Engineer: The target is the acyl carrier protein of Pseudoramibacter alactolyticus: MDVMERLGDLIGENYNLDHVELREDTRLIEDLHLDSLDMVEMVVEIEDAFDIVIPEEKMEAMENIGDVVGVIEALSGK

The starting binder is a nanobody: QVQLVESGGGLVQAGGSLRLSCAVSGRTDSIEYVGWFRQAPGKEREFVAGIYWSDGLTYVADSAKGRFTISRDNAKNSVYLQMDSLKPEDTALYYCAASRTSGIRRVQREDAMDYWGQGTQVTVSS

Modelled complex:
Amino acid sequence: MDVMERLGDLIGENYNLDHVELREDTRLIEDLHLDSLDMVEMVVEIEDAFDIVIPEEKMEAMENIGDVVGVIEALSGK
Amino acid sequence: QVQLVESGGGLVQAGGSLRLSCAVSGRTDSIEYVGWFRQAPGKEREFVAGIYWSDGLTYVADSAKGRFTISRDNAKNSVYLQMDSLKPEDTALYYCAASRTSGIRRVQREDAMDYWGQGTQVTVSS
Repeated sequence: MDVMERLGDLIGENYNLDHVELREDTRLIEDLHLDSLDMVEMVVEIEDAFDIVIPEEKMEAMENIGDVVGVIEALSGK
Repeated sequence: QVQLVESGGGLVQAGGSLRLSCAVSGRTDSIEYVGWFRQAPGKEREFVAGIYWSDGLTYVADSAKGRFTISRDNAKNSVYLQMDSLKPEDTALYYCAASRTSGIRRVQREDAMDYWGQGTQVTVSS
């Protein structure tokens, strides 16, 4: 299962968003209404699901779903 | 100051449908989010569905997924909960609530709501 598909399943389940189609340009704060606590919790959930460690500077630079996918791919698929 | 008035509750047979309405009045431009919660006898109040006022993004609890649809009508300052395929387990007092804050997980919790309606009873008979 590719990273985008797994990420979509994770977010859909954890945030009651199964009915929303996530796209790479979907913005985390502006479109999904994540606050700062949501962002930290989402990163922890991603780290656990993909068995990676996301550095703080990469977390701070993530603005949309495509950014998240890119970070996961860079850290997990080597 | 914001006031919320629910309507549309009633008695319906299992498999039937109801549409709940929530009329929002007062300083409606201060509201970020409107949600529906319900409380069955002897149970804690639980999130059902919610909608962001500005962009219409919706959240639907697992228990309501595929059966309930939340929508809004900004011209009427109203939020609606369309409930289809009703089950006896859906019997509860349904509350409309509003929050001035955001945060996807927080607004699905009752302690994040700033304003509450009085509730409307939904009873589903078998």

Where is the site?

Analyst: It spans the target's Asn14 to Val20 and Glu30 to Asp35, plus Asp38 and Glu41, an acidic surface of helices and loops. Numbering is sequential along each chain, not by an antibody scheme. All structures and outcomes here are computed, not measured.

Engineer: The starting design has no reliable pose, so its contacts are unknown. True or false: Y52S/D55N, in CDR2, strengthens binding.

Analyst: False; predicted binding gets weaker. The variant has no dependable pose either, so contacts cannot explain why.

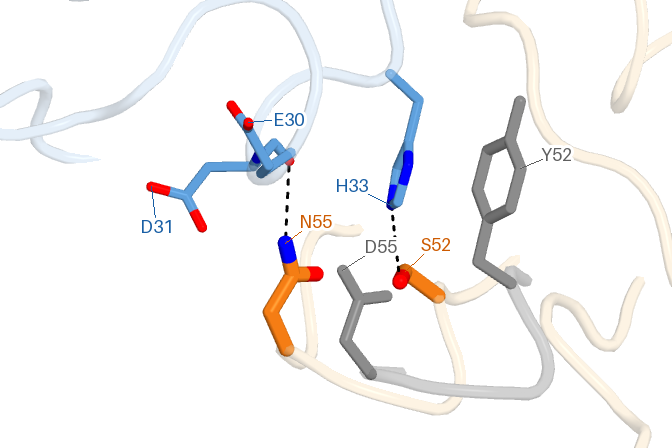
Y52S/D55N beside the target's Glu30, Asp31 and His33, with old side chains gray, new ones orange and target residues blue. Only one of the repeated predictions is pictured each time, with dashes for its possible hydrogen bonds; some don't hold up in repeat predictions, and the text doesn't count them.

Engineer: Does S54D/A112G, in CDR2 and CDR3, bind more tightly than the starting design?

Analyst: Yes, it is predicted to, and it becomes the current lead. A credible pose emerges, though neither new residue holds a steady contact with the target. The effect may be indirect, through loop shape, and neither substitution can be credited alone.

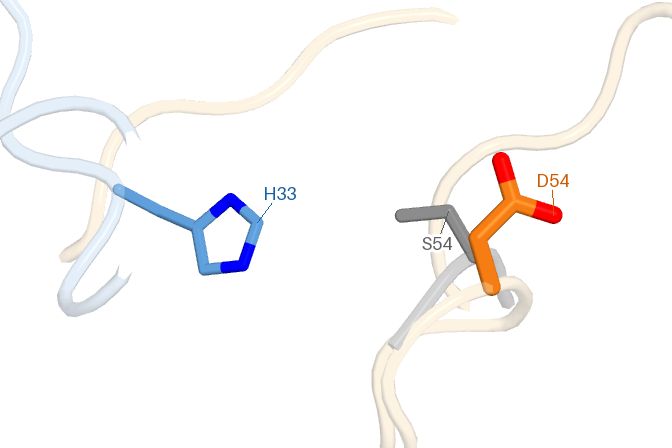
S54D with the target's His33.

Engineer: The binder's Tyr52 rests against the target's His33, while its Gln108, in CDR3, hydrogen-bonds to the target's Asn16 and Tyr15 backbone. What would you expect from Y52L/Q108E?

Analyst: Probably much weaker binding, with no reliable pose. Glutamate lacks glutamine's hydrogen-bond donor and brings negative charge to an acidic target, but losing the aromatic ring could also contribute.

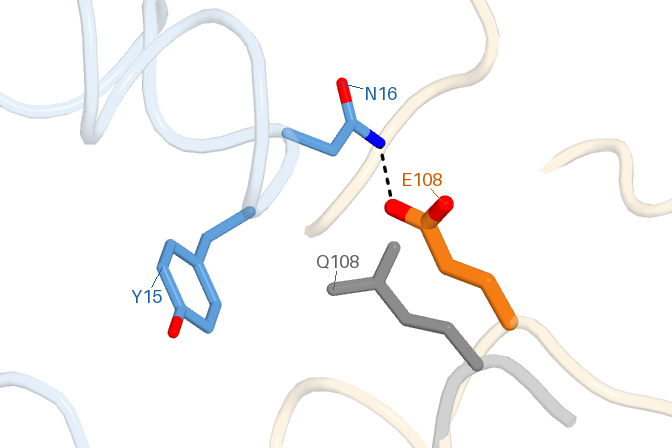
Q108E with the target's Tyr15 and Asn16.

Engineer: Arg109, in CDR3, has no lasting contact with the target. True or false: R109S strengthens binding.

Analyst: True, predicted binding improves, and the current lead now carries S54D/A112G/R109S. Serine makes no steady contact either, so the interface offers no direct explanation.

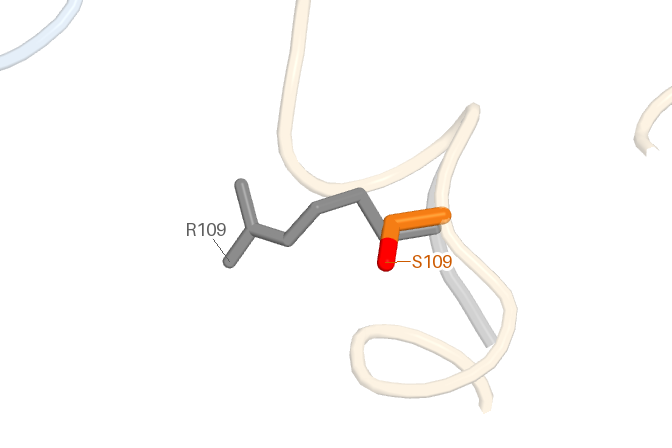
R109S, with no target residue near enough to draw.

Engineer: In CDR2, Tyr52 lies against the target's His33 and Leu57 against its Leu32. Does Y52L/L57R bind more tightly than the current lead?

Analyst: No, far less tightly in the prediction, and the pose becomes uncertain. Arginine may be ill suited to a hydrophobic contact, though the two substitutions cannot be separated.

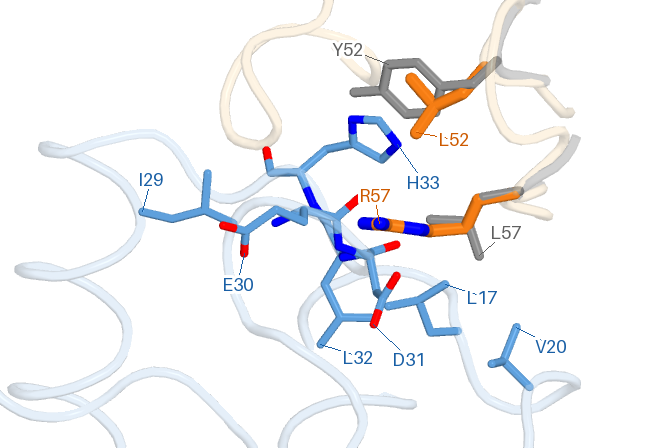
Y52L/L57R laid onto the earlier pose, with target residues including Leu17, Val20, Leu32 and His33.

Engineer: What should Q108T do, given the glutamine's hydrogen bonds to the target's Asn16 and Tyr15 backbone?

Analyst: Probably weaken binding greatly; no convincing pose remains. Threonine is polar too, but short and branched, and likely cannot reach the same partners.

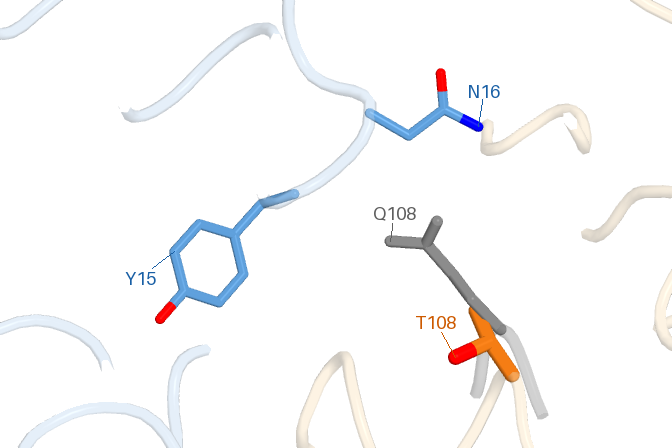
Q108T with the target's Tyr15 and Asn16.

Engineer: Gly103, in CDR3, only grazes the target's His33, Asp35 and Asp38. True or false: G103R strengthens binding.

Analyst: False; predicted binding gets much weaker and the pose is unreliable. The nearby aspartates look like salt-bridge partners, but there may be no room for a side chain.

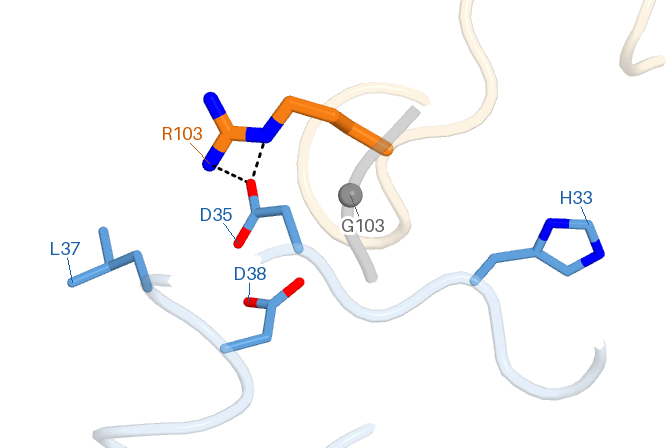
G103R with the target's His33, Asp35, Leu37 and Asp38.

Engineer: Y52K replaces the ring that meets the target's His33. Does this variant bind more tightly than the current lead?

Analyst: No, less tightly, as modelled. Lysine still lies against that histidine, but the binder's Leu57 and Tyr59 lose their contacts with the target's Leu32. The rigid ring may help position the rest of CDR2.

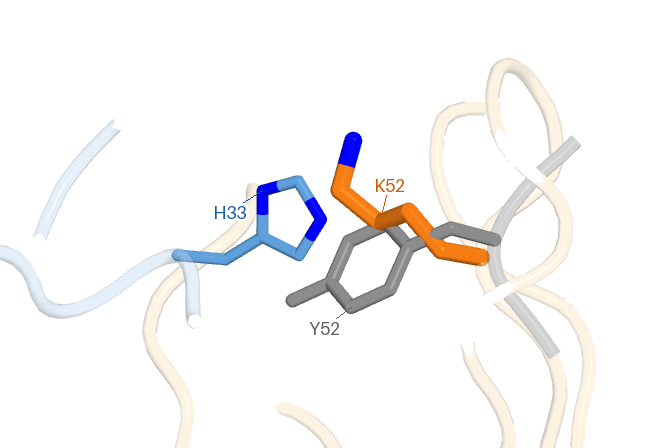
Y52K with the target's His33.

Engineer: Thr58, in CDR2, hydrogen-bonds to the target's His19 through both backbone and side chain. What do you expect from T58S?

Analyst: Probably weaker binding. Only the backbone bond survives. New contacts form with the target's Asn16 and Leu17, but CDR2 loses its hold on the target's Leu32, and the binder's Val60 loses a backbone bond to that Asn16. Threonine's methyl group may orient the hydroxyl and steady the strand.

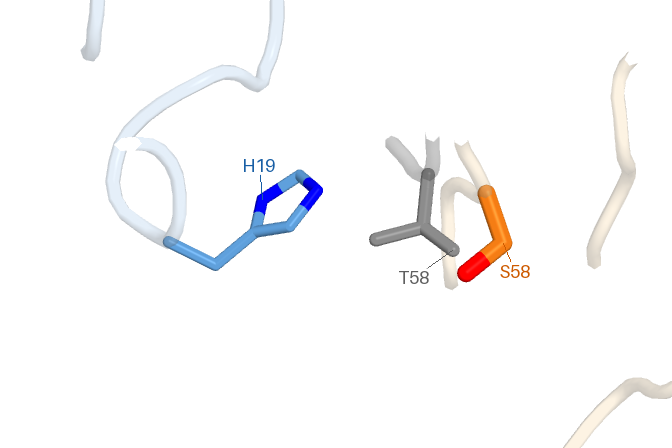
T58S with the target's His19.

Engineer: Back to the glycine that brushes the target's His33, Asp35 and Asp38. True or false: G103A strengthens binding.

Analyst: False; binding is predicted to be far weaker, without a trustworthy pose. Since even a methyl group does this, the loop probably needs either very close approach or a backbone conformation that favors glycine.

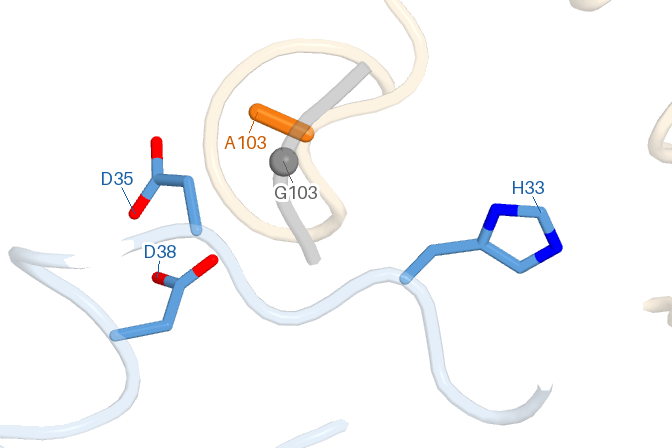
G103A with the target's His33, Asp35 and Asp38.

Engineer: The binder's Leu57 nestles against the target's Leu32. Does L57W bind more tightly than the current lead?

Analyst: No, the prediction is much weaker binding and no settled pose. Tryptophan is hydrophobic but may be too bulky. Arginine, also larger than leucine, fits that reading, although it came paired with Y52L.

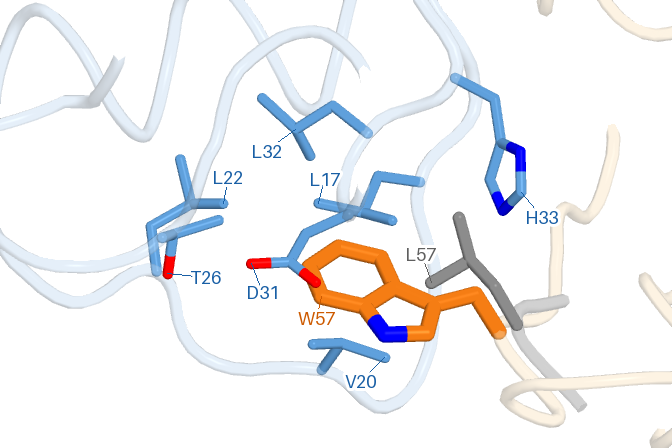
L57W with target residues including Leu17, Val20, Leu32 and His33.

Engineer: Arg105, in CDR3, lies against the target's Tyr15 and Glu41, forms salt bridges with its Glu41 and Glu45, and bonds through the backbone to its Asp38. What would R105I do?

Analyst: Probably weaken binding sharply, leaving the pose undetermined. Isoleucine offers hydrophobic surface but neither the reach nor the positive charge that these glutamates seem to require.

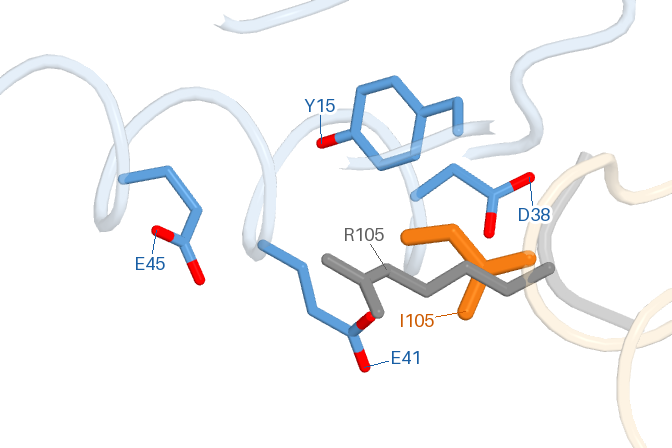
R105I with the target's Tyr15, Asp38, Glu41 and Glu45.

Engineer: Tyr59, in CDR2, touches the target's Leu17 and hydrogen-bonds to its Leu32 backbone. True or false: Y59N strengthens binding.

Analyst: True, predicted binding improves greatly, and Y59N joins the current lead. The asparagine bonds to the target's Tyr15 backbone instead, and the binder's Ile104 gains packing against the target's Leu17 and His33. Removing the ring may let CDR3 settle closer. The gain comes even though the binder's Arg105 loses its links to the target's Asp38 and Glu45.

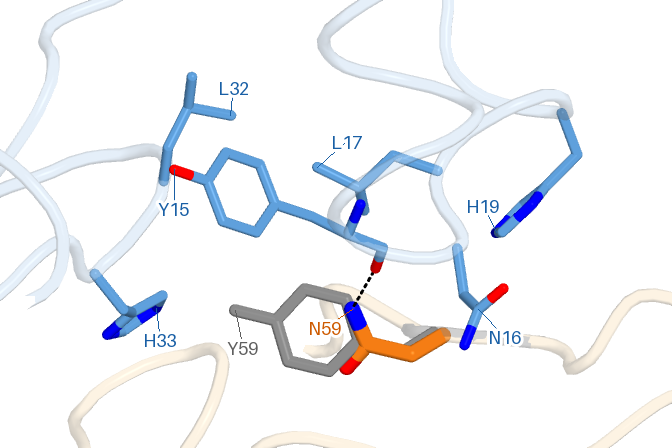
Y59N with target residues including Tyr15, Leu17, Leu32 and His33.

Engineer: The binder's Gln108 still bonds to the target's Asn16 and Tyr15 backbone. Does Q108H bind more tightly than the current lead?

Analyst: No, it is computed to bind far less tightly. Histidine packs against both residues and keeps a bond to Asn16, which the binder's Phe47 and Asn59 now touch too. But the bond to the target's Tyr15 backbone is gone, and the added packing apparently cannot replace it.

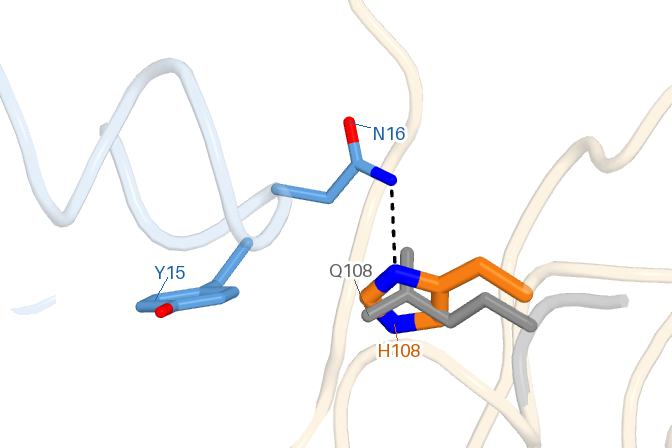
Q108H with the target's Tyr15 and Asn16.

Engineer: The binder's Tyr52 leans on the target's His33, and its Gly103 skims the target's His33, Asp35 and Asp38. What do you expect from Y52R/G103N?

Analyst: Probably much weaker binding, with no dependable pose. Either substitution could be responsible, since single replacements at both positions also lower predicted binding.

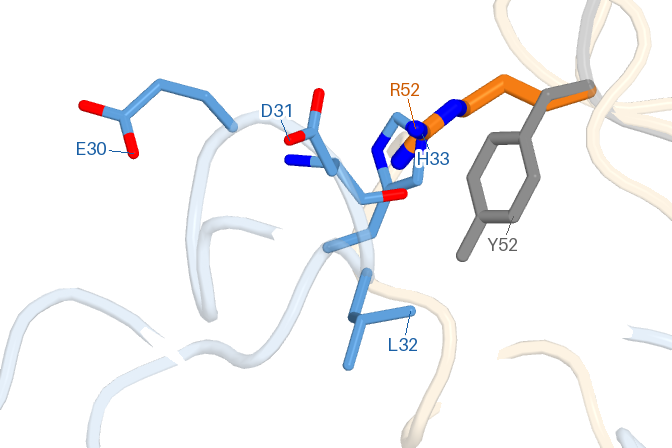
Y52R laid onto the earlier pose, with the target's Glu30, Asp31, Leu32 and His33.

Engineer: Ile104, in CDR3, sits among the target's Tyr15, Leu17, His33, Leu34 and Asp38, and its backbone bonds to that His33 and Asp38. True or false: I104K strengthens binding.

Analyst: False; predicted binding falls steeply and the pose is uncertain. Although the target is acidic, this pocket is largely hydrophobic, and burying a charge there is likely costly.

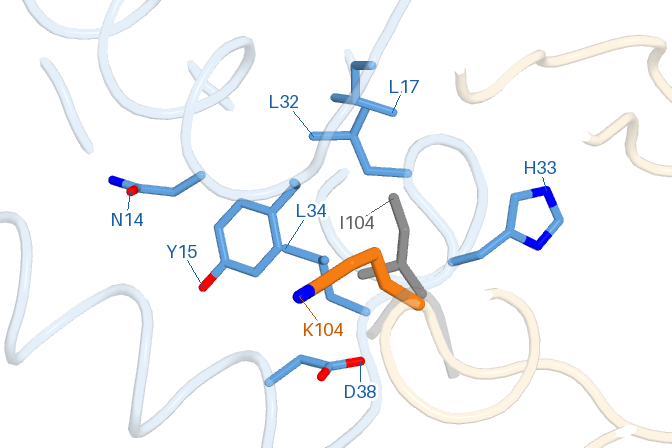
I104K with target residues including Tyr15, Leu17, His33, Leu34 and Asp38.

Engineer: I104F/Q108Y replaces both that pocket isoleucine and the glutamine bonded to the target's Tyr15 and Asn16. Does it bind more tightly than the current lead?

Analyst: No, far less tightly by prediction, and no clear pose emerges. Phenylalanine may overfill the pocket and tyrosine cannot mimic the amide, but their separate effects are unknown.

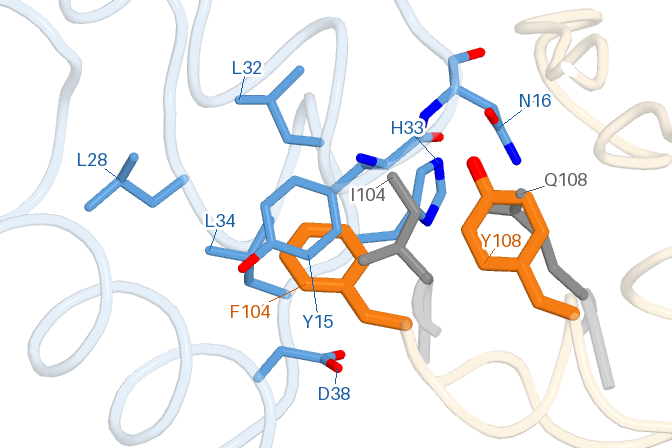
I104F/Q108Y laid onto the earlier pose, with target residues including Tyr15, Asn16, His33 and Leu34.

Engineer: The binder's Asn59 bonds to the target's Tyr15 backbone. What would N59R do?

Analyst: Probably weaken binding greatly; the pose is no longer reliable. Together with the tyrosine result, this suggests that the space suits a compact polar side chain.

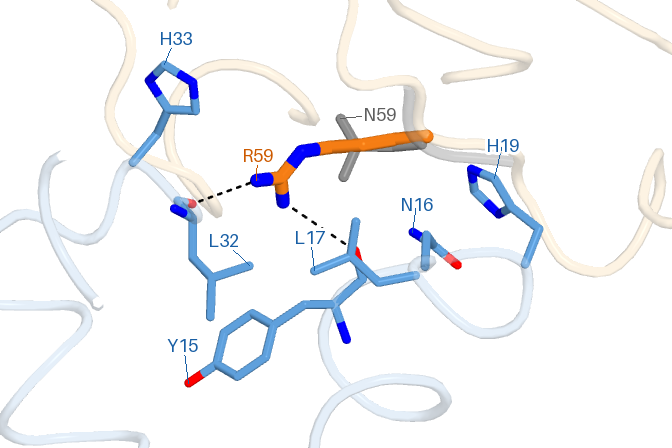
N59R with target residues including Tyr15, Asn16, Leu17 and His33.

Engineer: The binder's Tyr52 contacts the target's His33, while its Arg105 lies on the target's Tyr15 and pairs with its Glu41. True or false: Y52L/R105H strengthens binding.

Analyst: False; predicted binding is much weaker, with no credible pose. Histidine is shorter and mostly neutral, so probably cannot keep the salt bridge. Y52L never appears alone, so its share is unknown.

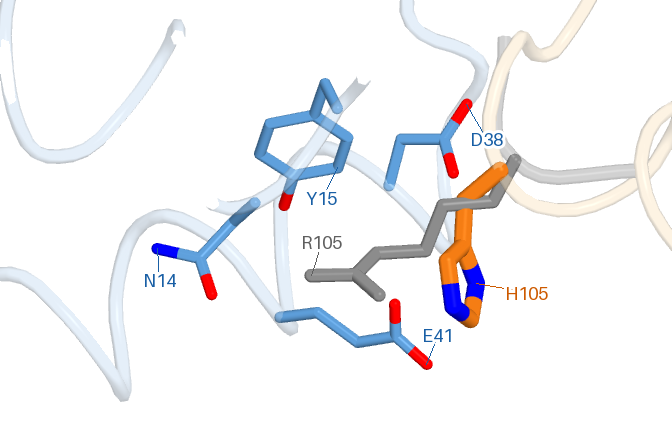
R105H with the target's Asn14, Tyr15, Asp38 and Glu41.

Engineer: Which design is best overall?

Analyst: The one carrying S54D/Y59N/R109S/A112G, which has a confidently modelled interface and is predicted to bind far better than the start: QVQLVESGGGLVQAGGSLRLSCAVSGRTDSIEYVGWFRQAPGKEREFVAGIYWDDGLTNVADSAKGRFTISRDNAKNSVYLQMDSLKPEDTALYYCAASRTSGIRRVQSEDGMDYWGQGTQVTVSS

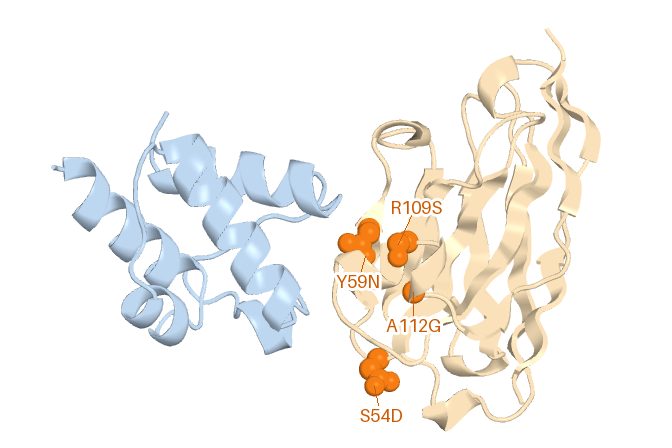
The final complex, target pale blue and binder pale orange, with side chains that differ from the start as orange spheres.

Engineer: So what does this target want from a binder?

Analyst: In CDR3, the predictions favor glycine at 103, isoleucine at 104 for the hydrophobic pocket, arginine at 105 for the target's Glu41, and glutamine at 108 for its Asn16 and Tyr15 backbone.

In CDR2, they favor tyrosine at 52 against the target's His33, leucine at 57, now against its Leu17 and Val20, threonine at 58 for its His19, and a small amide at 59 for its Tyr15 backbone. The binder's Asp55 also bonds to the target's His33, Val60 pairs backbones with the target's Asn16, and Lys65 forms a salt bridge with the target's Asp18, though no variant isolates these. The binder's Asp62 sits near that same aspartate, a possible repulsion left untested.

The predictions argue against any side chain at 103, extra bulk at 57 or 59, and trading well-placed hydrogen bonds for more packing. They also discourage adding positive charge merely because the target is acidic: it appears to help where it meets a carboxylate, as at 105, and is disfavored in the pocket around 104.